Interviewer: A leucine sits in a loop of this target with acidic residues for neighbours. The target is a DUF1330 domain-containing protein from a gammaproteobacterium, and the binder is a 64-residue minibinder.
Target sequence: MAAYVIVNDEVLDEGTFSDFRERIGATVEAHGGRYLVRGGSVEVVEGSWSADRVVVVEFDDVGGARAWLNSPEYTELKQIRERSANANVIVVEGV
Starting binder: QELDVSGMSGKEVIETMLRLLEEDFSALKRFVRAARSVGDPEHMAAIELFKRDREAAREYAASQ

This is the structural model for those sequences.
Amino acid sequence: MAAYVIVNDEVLDEGTFSDFRERIGATVEAHGGRYLVRGGSVEVVEGSWSADRVVVVEFDDVGGARAWLNSPEYTELKQIRERSANANVIVVEGV
Amino acid sequence: QELDVSGMSGKEVIETMLRLLEEDFSALKRFVRAARSVGDPEHMAAIELFKRDREAAREYAASQ
Repeated sequence: MAAYVIVNDEVLDEGTFSDFRERIGATVEAHGGRYLVRGGSVEVVEGSWSADRVVVVEFDDVGGARAWLNSPEYTELKQIRERSANANVIVVEGV
Repeated sequence: QELDVSGMSGKEVIETMLRLLEEDFSALKRFVRAARSVGDPEHMAAIELFKRDREAAREYAASQ
């Protein structure tokens, strides 16, 4: 079953965050991930939604998603995101 | 440290965000979450200005 890593970012320091944004893509590709959404326009249809930037990455399975999330490469870059944005990250299994 | 956002003007929100960005990014994140919980339109506009153009936000706060 496919797995999806879904990220909501509220970017508070764009200058610092851009380093994360430019470097994180290579780590996704290295772990076999595929971007389905990477900061495209967001329209709130119903309810409240406070995230500025939405990311969806598809992996072949949860194991691949977890391998990426636990990788040294991701962990290093995550520190940049942690000092430049409010972020929520979840892993969701597909059908 | 607890910050009371509900009585702040847009100027005070921006000044607080500018200070916390430099001093304590974790506190900045908590402050923004608190401001969004209150939901004052003036605070929300201030946060969006800060996020979009920090120099413009600084100038806005100075002009108030």
How does the binder meet that leucine, Leu12?

Designer: With the binder's Phe25, Leu28, Val32 and the chain of Lys51. Around it, binder Arg36 and Lys51 pair with target Glu10, Lys51 also with Asp52, and Arg54 with Asp13. Further along, binder Lys29 and Arg33 reach the target's Glu82 and Asn86. Remember that both the structures and the verdicts on binding are computed; nothing here has been measured.

Interviewer: The first round has L28F, in the middle of helix 2, + F50H, on helix 3. What happens?

Designer: The pair is predicted to bind far more weakly, so the working design stays as it is. Leu28 packs against target Leu12 and Phe50 only grazes it; with both changed, the model finds no placement it trusts. Phe is bulkier than Leu and may not fit there, but the round can't separate the two mutations.

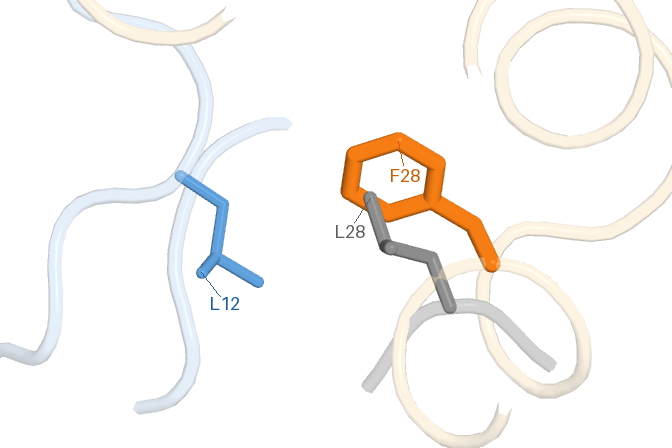
L28F near target Leu12, with the old side chain in gray, the new one in orange and the target's residues in blue. Here and below, any dashes link polar atoms that lie close in one sampled model; the text counts only contacts that most of the models share.

Interviewer: Next, R33Y + R36N on helix 2, and K51L on helix 3?

Designer: Far weaker binding is predicted, and the working design is kept. Arg33 hydrogen-bonds target Asn86, Arg36 pairs with Glu10, and Lys51 pairs with Glu10 and Asp52. The triple variant has no reliable pose. A likely reason is the loss of three positive charges beside an acidic patch.

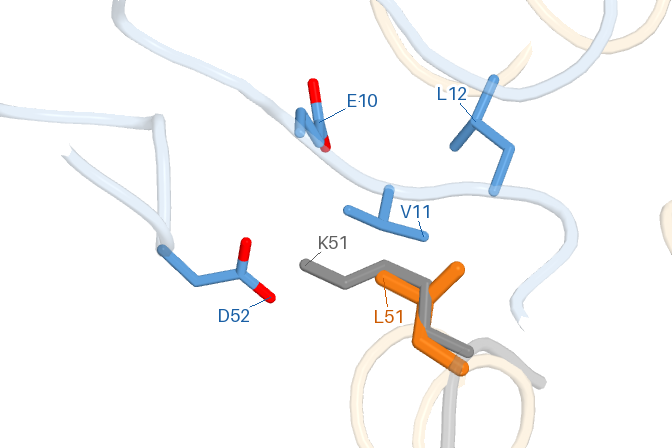
K51L beside target residues Glu10, Val11, Leu12 and Asp52.

Interviewer: Then F25I on helix 2, K51T on helix 3 and R54D on helix 4.

Designer: This one, too, is predicted to bind far more weakly and is dropped. Phe25 spans target Leu12 and the stretch from Glu82 to Ala85, while Lys51 and Arg54 answer the acids. No dependable pose remains. Asp54 would put a negative charge where Arg54 met target Asp13, which probably hurts, though the other two mutations may matter as much.

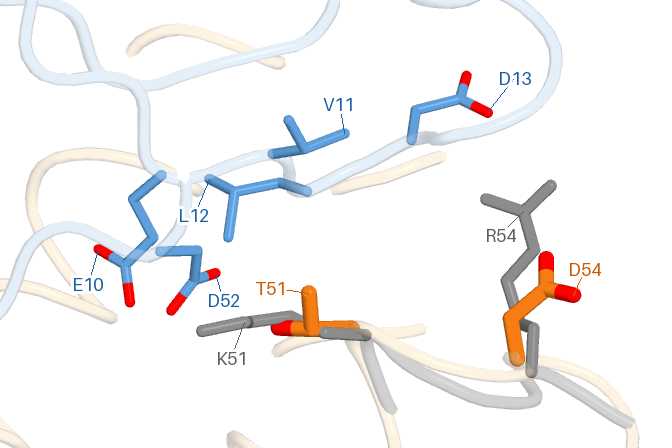
K51T and R54D, laid onto the earlier design's pose, near target Glu10, Val11, Leu12, Asp13 and Asp52.

Interviewer: What about Q1S, in the leading loop, + K29R on helix 2?

Designer: Predicted binding is about the same, so the working design doesn't change. Residue 1 has no steady contact with the target either way. Arg29 keeps the side-chain hydrogen bond to the backbone of target Glu82, and its own backbone now bonds Asn86. Lys and Arg are both long and positively charged, which may be why the swap costs nothing.

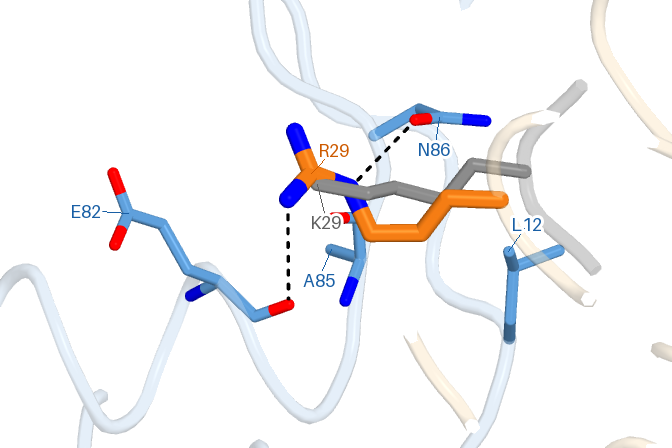
K29R near target Leu12, Glu82, Ala85 and Asn86.

Interviewer: K29R returns in the next round, with L21A on helix 1 and Y60W on helix 4.

Designer: Here the binder is predicted to bind far more tightly, and all three mutations join the working design. Leu21 gives up its contact with target Asp13, but Phe25 now packs there. Arg29 reaches Ala85 as well, and Arg33 adds hydrogen bonds to the backbone of Ala87 and to Asn88. Trp60, like Tyr60, has no steady target contact. Since K29R made little difference alongside Q1S, it probably isn't the whole story, but nothing separates L21A from Y60W.

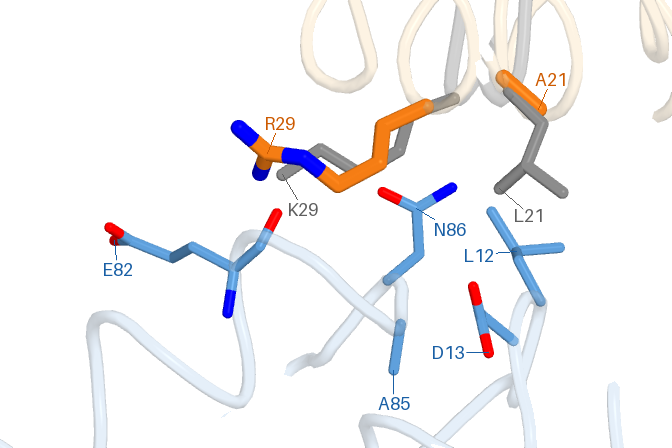
K29R and L21A near target Leu12, Asp13, Glu82, Ala85 and Asn86.

Interviewer: From that new working design, three mutations on helix 2: F25Q + V32S + R33Y.

Designer: They are predicted to leave binding far weaker, and none is kept. Phe25 and Val32 pack on target Leu12, and Arg33 holds Asn86, Ala87 and Asn88. The model can't place the variant with confidence. Swapping two greasy side chains for polar ones plausibly starves Leu12 of company, though R33Y may contribute.

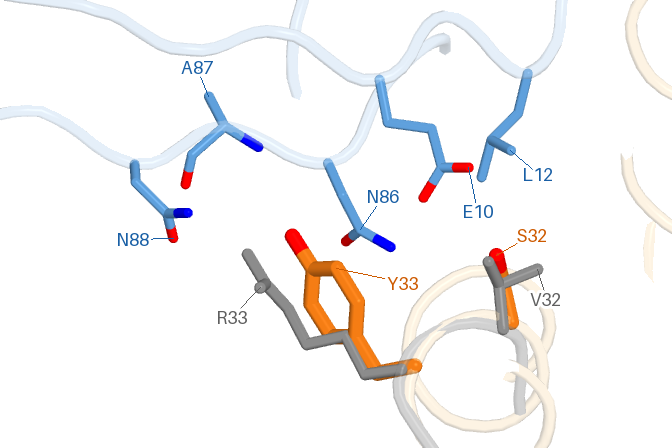
R33Y and V32S, laid onto the earlier design's pose, near target Glu10, Leu12, Asn86, Ala87 and Asn88.

Interviewer: Now S6E, in the leading loop, + R36H, toward the end of helix 2?

Designer: The pair is predicted to bind more tightly, a plain gain though not a huge one, and it becomes the working design. Arg36 had a salt bridge with target Glu10. His36 hydrogen-bonds Glu10 instead, and packs on both Glu10 and Ser50. Histidine can offer a polar contact and a flat ring together, which may suit this spot. Residue 6 has no steady contact before or after, but its share of the gain is untested.

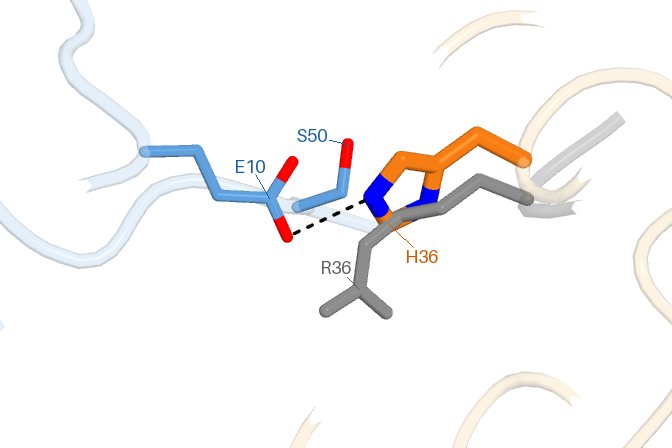
R36H beside target Glu10 and Ser50.

Interviewer: Helix 3 next: I47S + F50L + K51E.

Designer: Binding is predicted to be far weaker, and the working design holds. Ile47 and Phe50 make only slight contact, with target Glu10 and Leu12 respectively, whereas Lys51 bridges Glu10 and Asp52. The variant gets no trustworthy pose. Glu51 would face those acids with the same charge, the likeliest problem of the three.

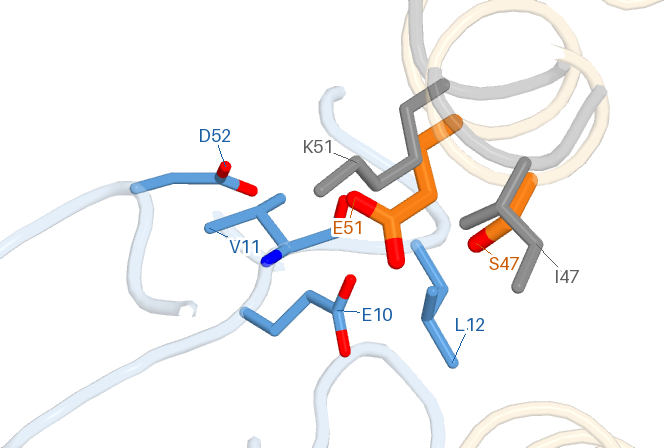
K51E and I47S, laid onto the earlier design's pose, near target Glu10, Val11, Leu12 and Asp52.

Interviewer: And M17A on helix 1, V32I on helix 2 and W60Y on helix 4?

Designer: A far weaker binder is predicted, so these are left out. Yet Ile32 still packs on target Leu12, and residues 17 and 60 have no steady target contact in either version. Arg29 loses its packing on Ala85 and Arg54 its salt bridge with Asp13. Those losses seem small for so large a drop; the contacts don't fully explain it, or say which mutation matters.

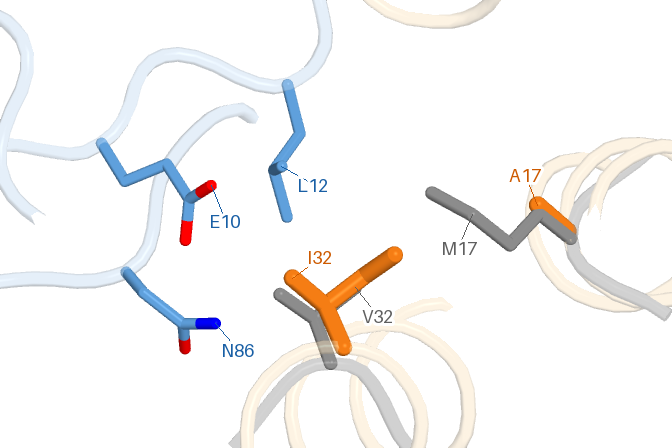
V32I and M17A, with target Glu10, Leu12 and Asn86.

Interviewer: R33E on helix 2 + F50H on helix 3?

Designer: The working design survives this round, because the variant is predicted to bind far more weakly. Arg33 hydrogen-bonds target Asn86, Asn88 and the backbone of Ala87; with Glu there, and His at 50, no pose is credible. Glu is shorter and reverses the charge, so it probably can't replace those contacts. F50H remains a possible accomplice.

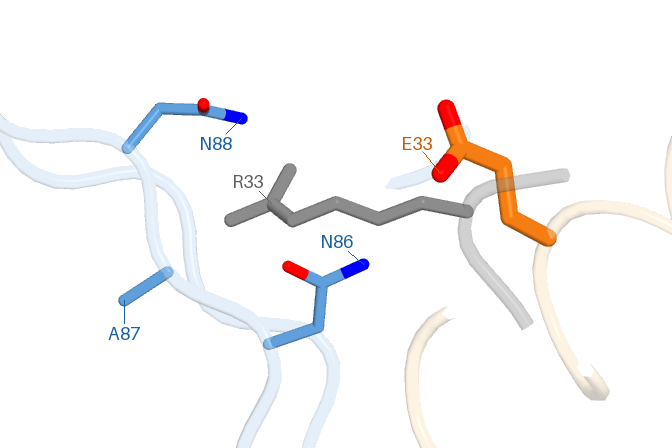
R33E near target Asn86, Ala87 and Asn88.

Interviewer: Then F25E on helix 2, K51Y on helix 3 and R54Y on helix 4.

Designer: Much weaker binding is the prediction, and the working design carries on unchanged. Phe25 packs on target Leu12, Asp13, Arg83 and Ser84. Lys51 pairs with Glu10 and Asp52, and Arg54 with Asp13 while also bonding the backbone of Leu12. The model loses confidence in any placement. Removing two positive charges and adding a negative one likely works against an acidic surface.

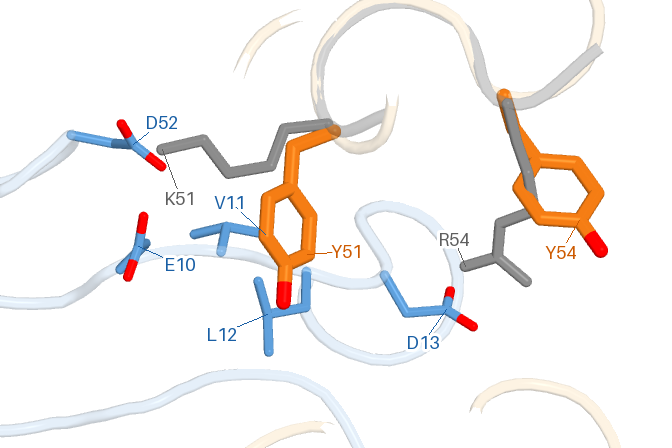
K51Y and R54Y, laid onto the earlier design's pose, near target Glu10, Val11, Leu12, Asp13 and Asp52.

Interviewer: V5I in the leading loop + A62E near the end of helix 4?

Designer: It is predicted to bind about as tightly as before, and the working design stays. Neither position has a steady target contact with the old residue or the new, which fits the lack of change.

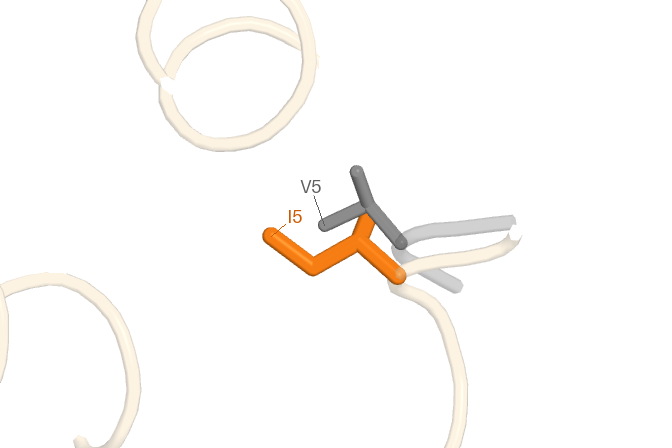
V5I, with no target residue close enough to be drawn.

Interviewer: F25I on helix 2 + F50Y on helix 3?

Designer: Predicted binding falls far below the working design, which is retained. This time the pose is informative: Ile25 touches only target Arg83, losing Leu12, Asp13 and Ser84. Tyr50 grazes Leu12 just as Phe50 did. Ile is smaller and lacks the aromatic ring, so it probably can't cover the same ground.

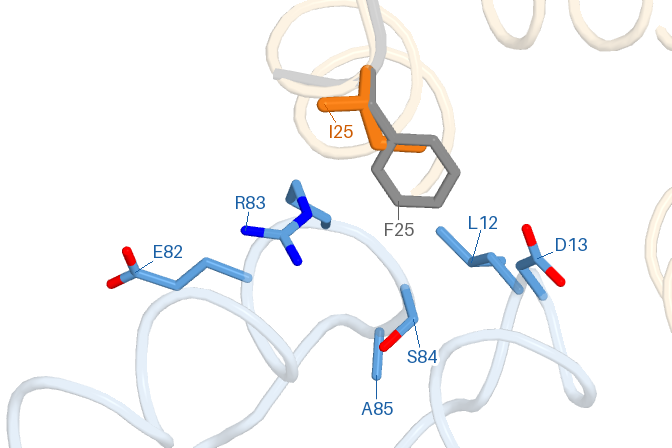
F25I near target Leu12, Asp13, Glu82, Arg83, Ser84 and Ala85.

Interviewer: Q1S in the loop, with M44L + E48Q on helix 3?

Designer: No real change in predicted binding, and the working design is kept. Residues 1 and 44 have no steady target contact. Glu48 sits close to target Glu10 and Asp52, like charge near like; Gln48 removes that clash and lightly touches Asp52. The repulsion may simply be too mild to matter.

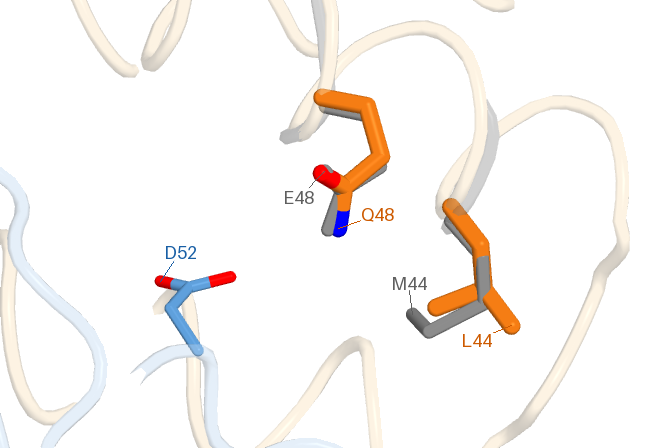
E48Q and M44L, with target Asp52.

Interviewer: R29K on helix 2 + I47Q on helix 3?

Designer: The prediction is far weaker binding, and Arg29 stays. Lys29 keeps the hydrogen bonds with target Glu82 and Asn86 but no longer packs on Ala85. Elsewhere Phe25 loses Asp13 and Arg33 loses Asn88. Gln47 grazes Glu10 as Ile47 did. Arg's broader head group may hold this edge better, but Lys served the starting design, so I hold that loosely.

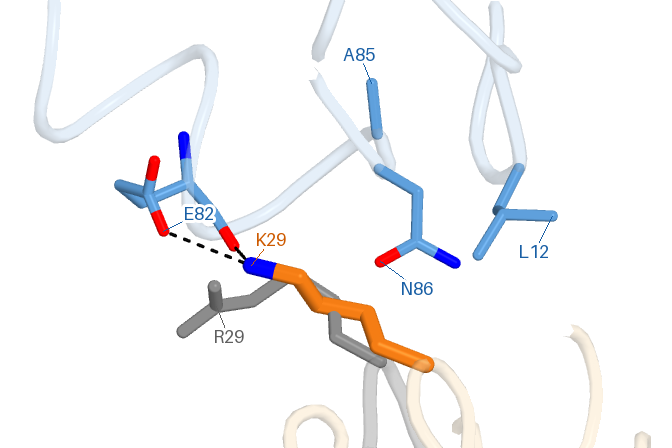
R29K near target Leu12, Glu82, Ala85 and Asn86.

Interviewer: F25L + R29S, both on helix 2?

Designer: Together they are predicted to bind far more weakly, and the working design is untouched. Leu25 keeps only target Arg83, and Ser29 keeps a single hydrogen bond, to Asn86. Both replacements are smaller, so lost reach is the probable cause, shared in unknown proportion.

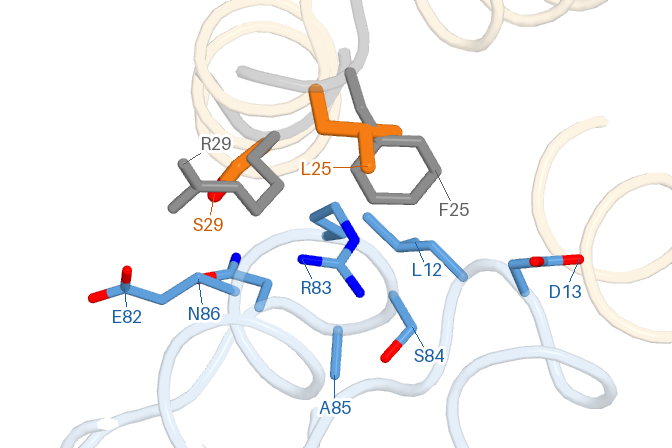
F25L and R29S near target Leu12, Asp13, Glu82, Arg83, Ser84, Ala85 and Asn86.

Interviewer: L28I on helix 2 + F50L on helix 3?

Designer: Again the variant is predicted to be a far weaker binder, and it is set aside. Leu28 packs on target Leu12, and no confident placement survives the two changes. Ile is as greasy as Leu, so its different shape may be at fault, or the loss of the ring at 50.

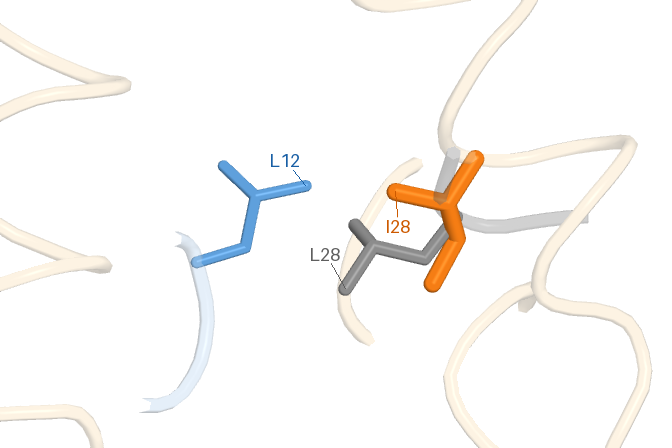
L28I near target Leu12.

Interviewer: R33F on helix 2, with E48N + K51R on helix 3?

Designer: Far weaker binding is predicted here, and the working design stands. Phe33 can't supply the hydrogen bonds Arg33 makes to target Asn86, Asn88 and the backbone of Ala87, a plausible cause. K51R keeps the positive charge, yet the model still finds no pose to trust.

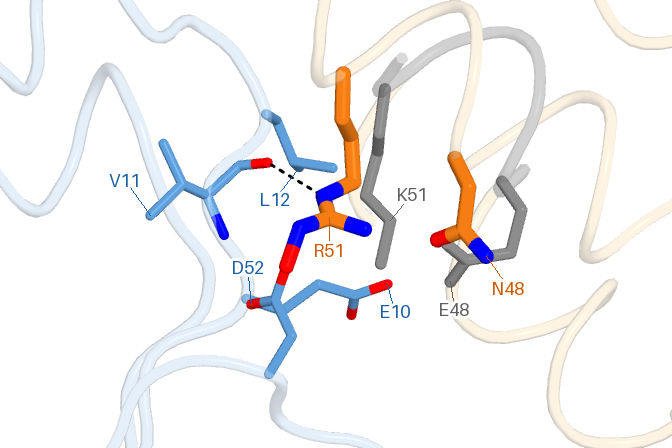
K51R and E48N near target Glu10, Val11, Leu12 and Asp52.

Interviewer: So which design finishes on top?

Designer: The one from the S6E + R36H round, which also carries L21A + K29R + Y60W. It is predicted to bind far more tightly than the start.
Final binder: QELDVEGMSGKEVIETMLRLAEEDFSALRRFVRAAHSVGDPEHMAAIELFKRDREAAREWAASQ

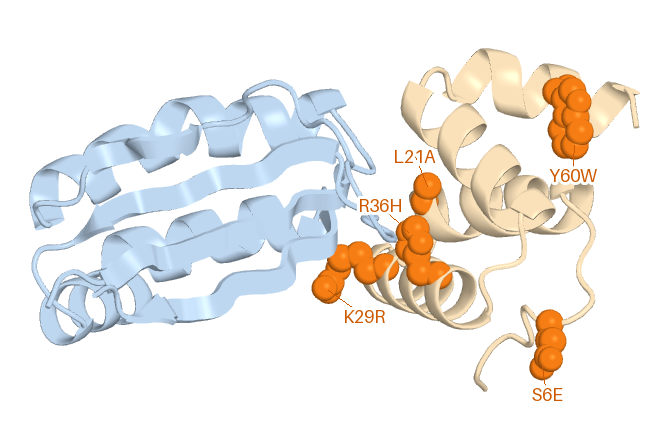
The whole final complex, target pale blue and binder pale orange, with the side chains that differ from the start as orange spheres.

Interviewer: What does this target want from a binder?

Designer: The predictions favor a greasy center inside a charged and polar rim. For target Leu12, keep Phe25, Leu28 and Val32. At 25, Ile and Leu both shrink the contact, and Gln and Glu fare no better. Facing Glu10, Asp13 and Asp52, keep Lys51 and Arg54, and avoid acids there. Along Glu82 to Asn88, favor long, basic side chains: Arg33, and Arg29, where the case against Lys is unsettled. At 36, His is favored over Arg, though S6E came with it. Position 48 seems to tolerate Glu or Gln. Phe50 barely meets the target, yet every round that changes it is predicted to be far weaker, always with a partner mutation, so leave it alone. The benefit from L21A and Y60W is likewise unassigned.